Engineer: How does the starting nanobody sit on its target, an SMP domain-containing protein from Pentapetalae?

Target: MSQEQPQRPQANQFPEATENHASDPGLVLDKNAITIGEALETSALTRAGDKPLDQSDAAAIQAAEMRATGKNQTEPGGLGAMAQSAATRNTRTMPLQKTTLADVVSGAREKLGADKAVTREDAERVIGAELRNKDDMKTTPGGVAGSMAAAATLNQKTKSG

Starting binder: QVQLVESGGGLVQSGDSLRLSCTASGRVFEIADMGWYRQAPGKRRELVADIIGDFLINYADSVKGRFTISRDNTKDTVYLQMNSLKPEDTAVYYCNANPFLTFVEYWGKGTQVTVSS

Computed backbone of the complex, before any changes:
């Protein structure tokens, strides 16, 4: 993978970034750029994480997985498939027994088949997926799209600053 | 550690405008997510608007088209332009900042907005 995305938006929590090369030991570039897996795990820790996972969450998680792996479909048995299964099952599950967003995205860094720093484009794709599945056309505060947007913002600021 | 300093509230008449501002100070890390919530007497605190970076903005349905959130990233200041105010907008308005990795929400002390008929 010779191309690293240099425009990682930021501040949103960050670590390691660089792009460019990257590799001068004194530069600590950013070694802390936030990855897609880390952003997903962050949504588990907000109040949105305690809510039942719905179709908009599943769509956002599927989009995030595809951005992380670079593929145009989700992985069998992967995080996106788990999220879709949970969203579908939740439509027939009693309220107190529903699977939450946190249940699915905790440990996302380990559940993704590949990972990468969040870019603005990644966040925009995840936001779009969440919005297309929301009747009110709003992202959920602290949810998947919001966490991706925050990660992208932080990655971008770290790089510019 | 982070302190949010709000200004701009007051008493106005229906149809008037107000602009709230909130500046984060004392911080040692970037804040991606800032926004405004409000709480009217006897009601739960509700989101009014939030903004993440310069590209993800959400509004409550009751304020869409009348309120505009914006942000000056160079100063970590968020603004809420409140046009066409109505009596039901009367509430204490709170600035909120949510630094991504800390998961500690920071809140301002709130500023009263009162809209008379």

Analyst: Numbering is sequential along each chain, not an antibody scheme. In CDR3, the binder's F100 lies against target I34, T42, A150 and L154, among others, and F103 against T42 and L45. CDR2's I52, F55 and L56 cover the helical surface around A149. Binder E30, D54 and D61 form salt bridges with target K157, R120 and K138, respectively. All structures and outcomes here are computed, not measured in a lab.

Engineer: Does A32M+L56M+E105R bind more tightly than the starting design?

Analyst: No, predicted binding is far weaker. Binder A32 originally touches target A150 and L154, and L56 touches I127 and A149. Methionines might crowd those sites, but the variant has no reliable placement to check.

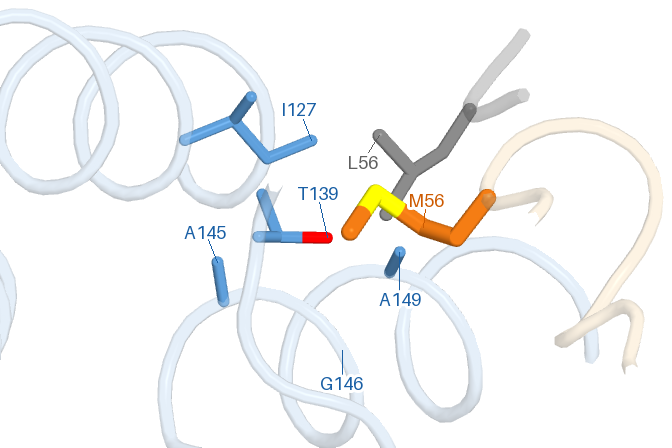
L56M near target I127 and A149, with the old side chain gray, the new one orange and target residues blue. Throughout, dashed lines are the polar contacts of just the one model drawn; the text counts only contacts that most of the models share.

Engineer: Does D33R increase binding, decrease it or leave it unchanged?

Analyst: Predicted binding increases, making this the incumbent. Neither side chain at this CDR1 position steadily touches the target. The binder shifts, gaining a hydrogen bond from its G53 backbone to target T153 and losing E30's salt bridge, so the benefit may be indirect.

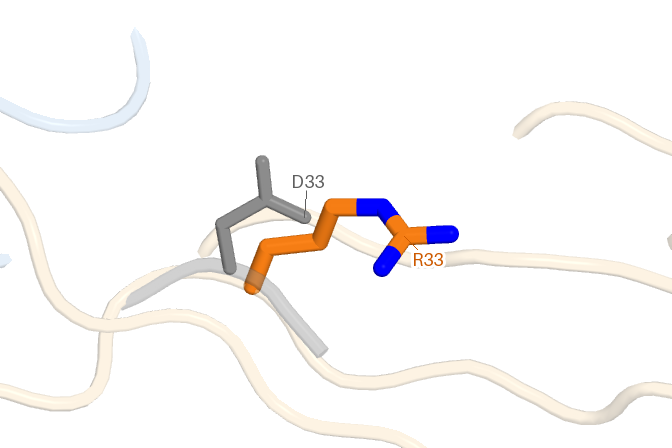
D33R, with no target residue close enough to draw.

Engineer: Does F29L+V104E+E105D reduce the binder's hold?

Analyst: No, the modelled hold is firmer, and all three carry forward. Binder D105 forms a salt bridge with target R47, which E105 only grazes. L29 gives up faint contacts, E104 makes no steady ones, and binder E30 regains target K157 as the pose moves. The charge pairs may help, but no change is isolated.

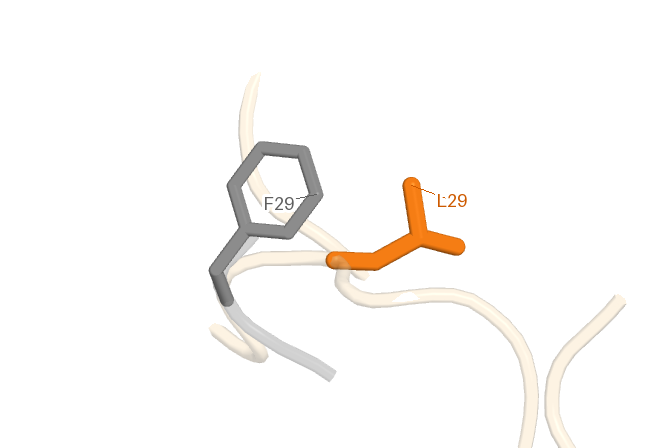
F29L, with the old binder overlaid on the new pose and no target residue close enough to draw.

Engineer: Does L101K+F103I+D105Y make the binder less effective?

Analyst: Yes, much less, by prediction. In CDR3, position 101 moves from target L45 to T42, and I103 keeps T46 and gains L45 but loses the ring's contacts with P141, G142 and A150. Y105 touches R47 without the salt bridge. Losing both ring and charge plausibly hurts.

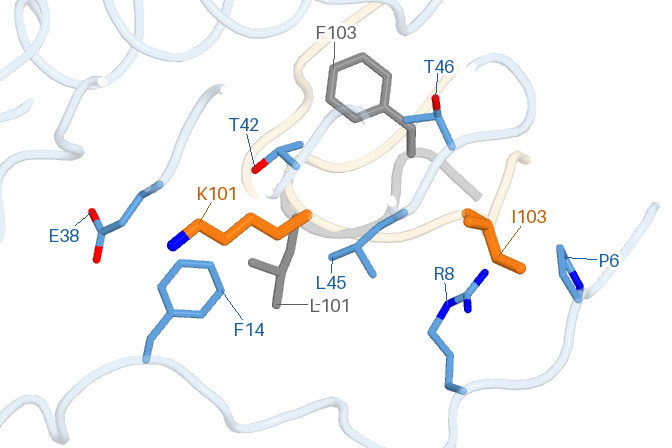
F103I+L101K near target T42, L45 and T46, with the old binder overlaid on the new pose.

Engineer: Is I52Y+F100V+L101F an upgrade or a downgrade?

Analyst: A large predicted downgrade. Binder Y52 hydrogen-bonds to the backbone of target G142 but leaves A149 and A150. V100 loses steady contact altogether, though F101 picks up I34. Valine is probably too short to fill F100's hydrophobic site.

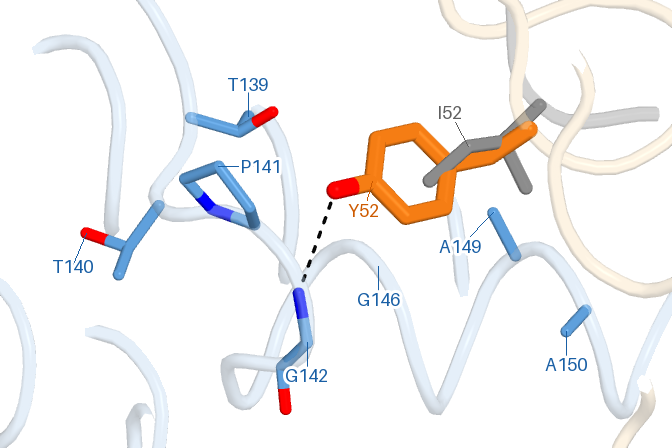
I52Y near target G142, G146, A149 and A150.

Engineer: Does D50V+L56T+F100N bind more tightly than the incumbent?

Analyst: No, it is expected to bind far more weakly, and its position is uncertain. Binder D50 only brushes target P141, whereas L56 and F100 cover largely nonpolar surface that smaller, polar side chains would likely suit poorly.

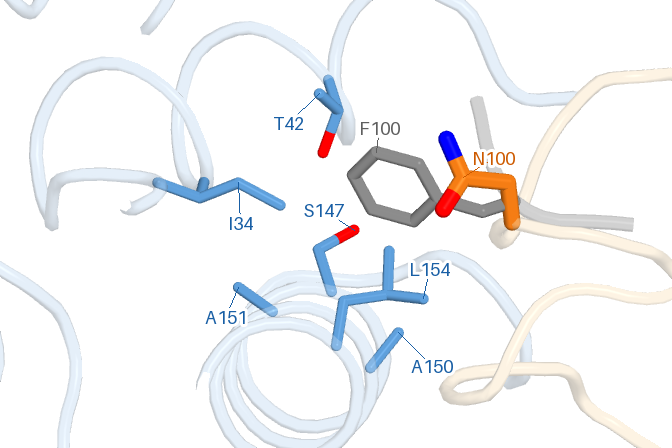
F100N near target I34, T42, A150 and L154, with the variant overlaid on the earlier pose.

Engineer: How would you classify the effect of V28T?

Analyst: Computed binding decreases. This CDR1 position goes from no steady contact to a backbone hydrogen bond with target K157, and binder I31 gains one too. However, the shift costs binder E30 its salt bridge and R33 its contact with target P141, which may outweigh the gains.

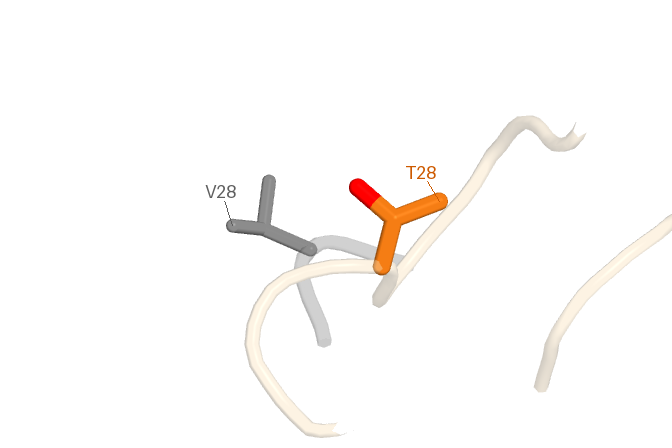
V28T, with the old binder overlaid on the new pose and no target residue close enough to draw.

Engineer: Does V28T+E30G+P99R loosen the hold?

Analyst: No, the predicted hold is firmer, and this becomes the incumbent. G30 gives up the salt bridge, while binder T28 and I31 meet target K157 through backbone hydrogen bonds and L29 rests against it. R99 makes no steady contact. Since V28T alone fares worse, the gain needs at least one companion change; perhaps glycine lets CDR1 settle more comfortably.

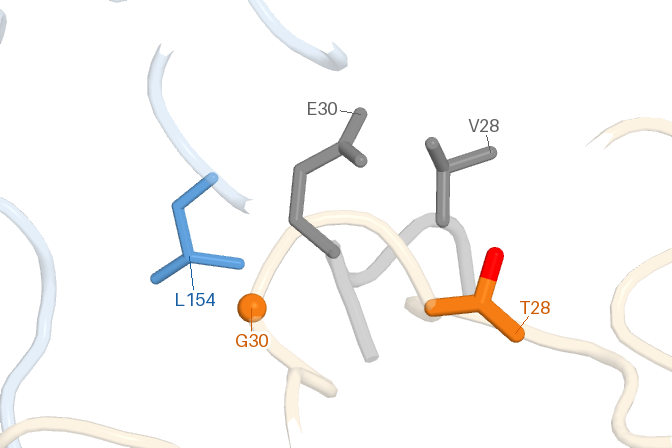
E30G+V28T near target L154, with the old binder overlaid on the new pose.

Engineer: Does D54S leave the binder less effective?

Analyst: Yes, far less in the prediction. Binder D54 forms a salt bridge with target R120, which short, neutral serine scarcely reaches, and the pose shifts. As a lone change, this strongly suggests that the charge pair matters.

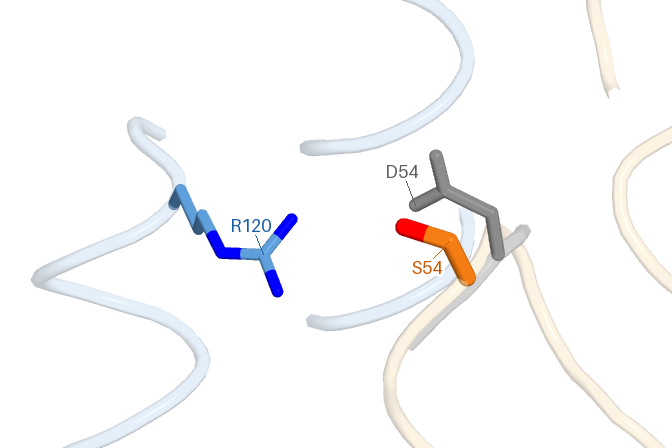
D54S beside target R120.

Engineer: Upgrade or downgrade for N58W+Y59D+T102H?

Analyst: A steep modelled downgrade. Binder W58 trades hydrogen bonds with target T139 for contact with K138 and P141. D59 keeps the backbone bond to K138, and H102 gains T46, but binder F103 slips off T42 and T46. The added bulk apparently does not repay those losses.

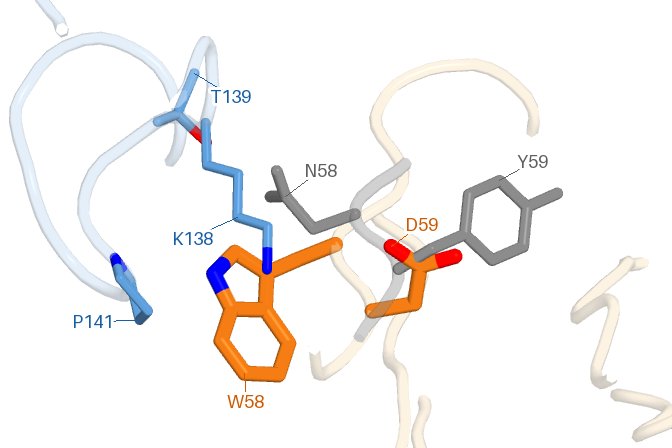
N58W+Y59D near target K138, T139 and P141.

Engineer: Is binding tighter with T28V+F100I+E104V?

Analyst: No, it is predicted to be much weaker. Binder V28 loses the backbone bond to target K157, I100 no longer reaches I34 or A151, and position 104 stays out of contact. Isoleucine is hydrophobic but may be too small here.

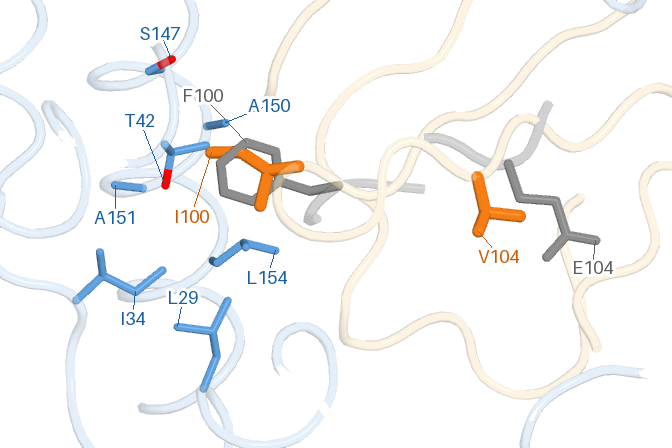
F100I+E104V, with target I34, T42, A151 and L154 nearby.

Engineer: Which way does G30Y+I31Y+A32G move binding?

Analyst: Sharply down, as modelled, with no dependable arrangement of the complex. In the incumbent, this CDR1 stretch lies along target A150, L154 and K157. Two rings might crowd it, while G32 removes a contacting methyl group.

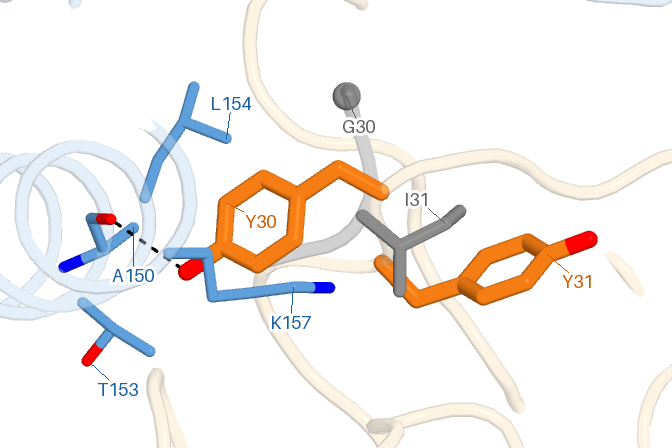
G30Y+I31Y near target A150, T153, L154 and K157.

Engineer: Does R27Y+F100H+L101V weaken the hold?

Analyst: Yes, the expected hold is greatly reduced, and the pose is unresolved. Binder R27 and L101 have little target contact to lose, so suspicion falls on H100, a more polar ring in a hydrophobic site.

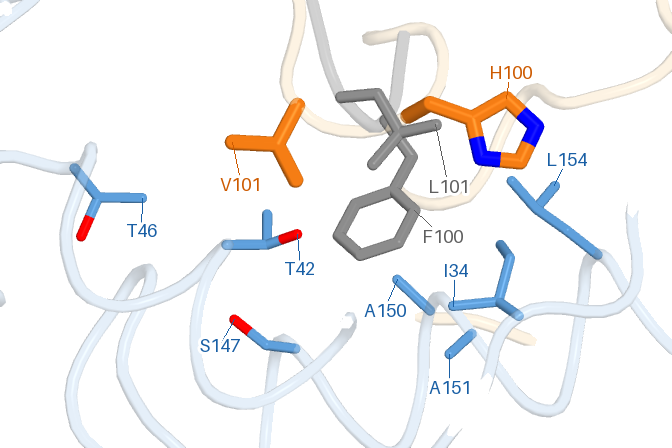
F100H+L101V near target I34, T42 and L154, with the variant overlaid on the earlier pose.

Engineer: Is the binder less effective with A32V+F103G+E104V?

Analyst: Yes, predicted to be far less so. Binder V32 adds target T153 to its contacts, but neighbors T28, L29 and I31 lose their hold on K157. G103 abandons T42, L45 and T46, and V104 only skims N20. Either crowding in CDR1 or the missing ring could be responsible.

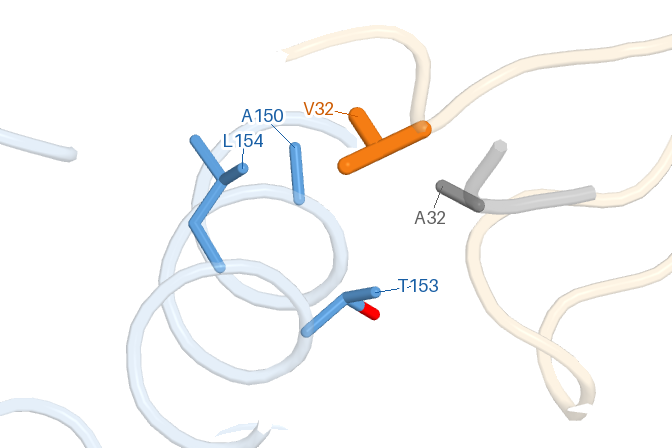
A32V near target A150, T153 and L154.

Engineer: Is G30L+L56P+N58R a step up or down?

Analyst: A long step down in the prediction, which finds no convincing placement. Binder G30 has only faint contact, but proline could distort CDR2 where L56 meets target I127 and A149, and arginine may not reproduce N58's bonds to T139.

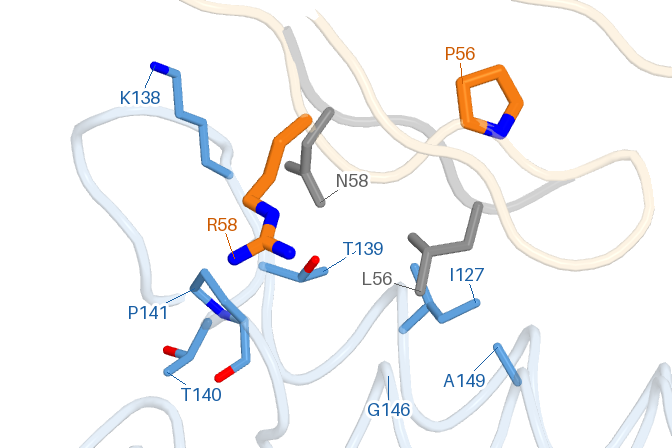
L56P+N58R near target I127, T139 and A149, with the variant overlaid on the earlier pose.

Engineer: Does R27Y+I31L+F100I bind more tightly?

Analyst: No, computed binding is far weaker, with the new contacts uncertain. Binder R27 has no steady partner, and I31 bonds to target K157 through its backbone, which leucine could also do. Shrinking F100 is a plausible cause, though not isolated.

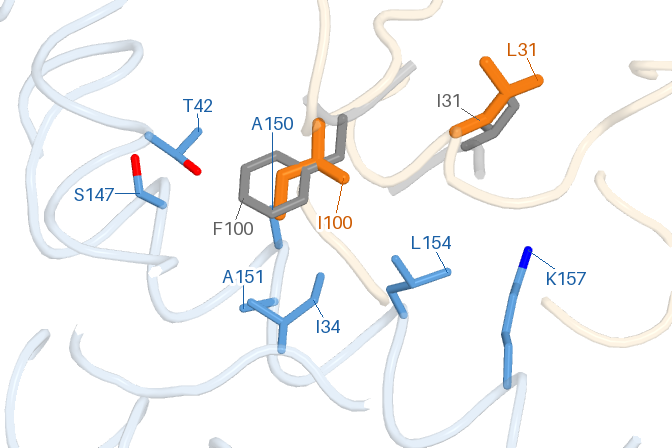
F100I+I31L near target I34, T42, L154 and K157.

Engineer: What is the effect of G30L alone?

Analyst: Predicted binding decreases. Where glycine grazes target L154, leucine touches the target's own L29, and binder F100 loses S147. Glycine's small size or flexibility may be worth more than the added contact.

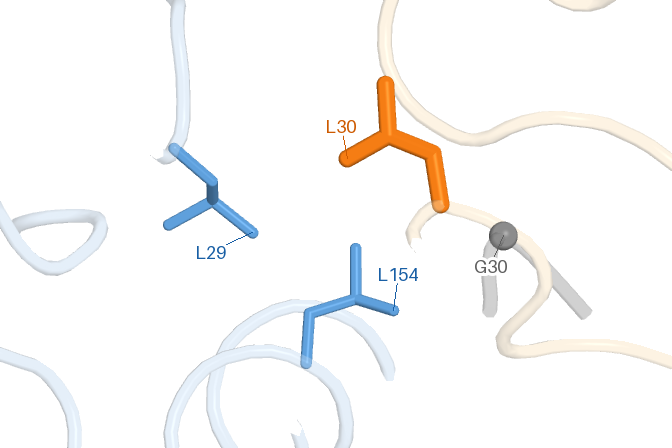
G30L near target L29 and L154.

Engineer: Does T28R+F55S+N58P reduce the hold?

Analyst: Yes, the modelled hold drops greatly, and no trustworthy pose emerges. Serine removes the binder ring spanning target R120, A123, E124, I127 and A149. Proline lacks N58's hydrogen-bonding side chain, and R28 might repel target K157. Any of these could contribute.

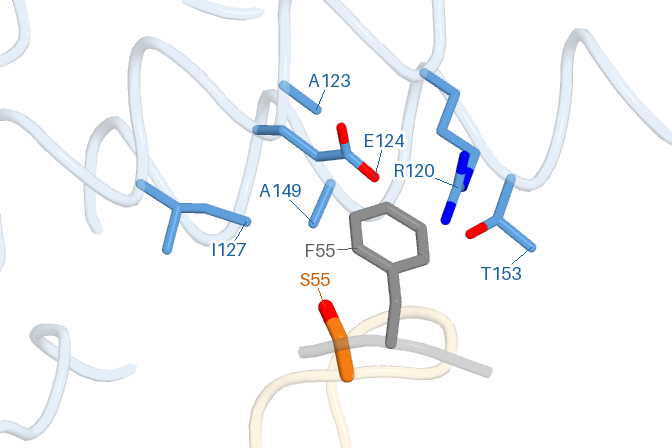
F55S near target R120, A123, E124, I127 and A149.

Engineer: Which design is best overall?

Analyst: The incumbent carrying V28T+F29L+E30G+D33R+P99R+V104E+E105D. It is predicted to bind far better than the start, with a confidently modelled interface.

Final binder: QVQLVESGGGLVQSGDSLRLSCTASGRTLGIARMGWYRQAPGKRRELVADIIGDFLINYADSVKGRFTISRDNTKDTVYLQMNSLKPEDTAVYYCNANRFLTFEDYWGKGTQVTVSS

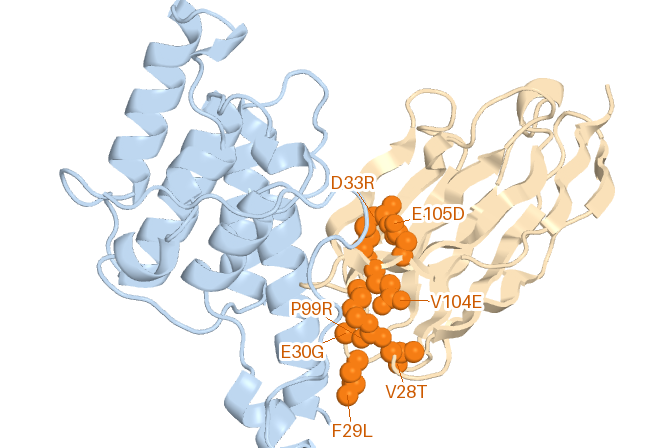
The final complex, with the target pale blue, the binder pale orange and side chains differing from the start as orange spheres.

Engineer: What does this target want from a binder?

Analyst: The predictions favor large hydrophobic rings at binder 100, against target I34, T42, A150 and L154; at 103, against T42, L45 and T46; and at 55, beside A123 and I127. They favor aliphatic I52 and L56 around target A149, and N58 hydrogen-bonding to T139. Binder D54 supplies the negative charge for target R120, while D61, never varied, pairs with K138. In CDR1, small residues at 30 and 32 accompany backbone bonds to target K157.

The predictions argue against neutralizing D54, enlarging G30 with leucine, shrinking the rings or putting proline in CDR2. The first two rest on single changes; the others are inferred from combinations.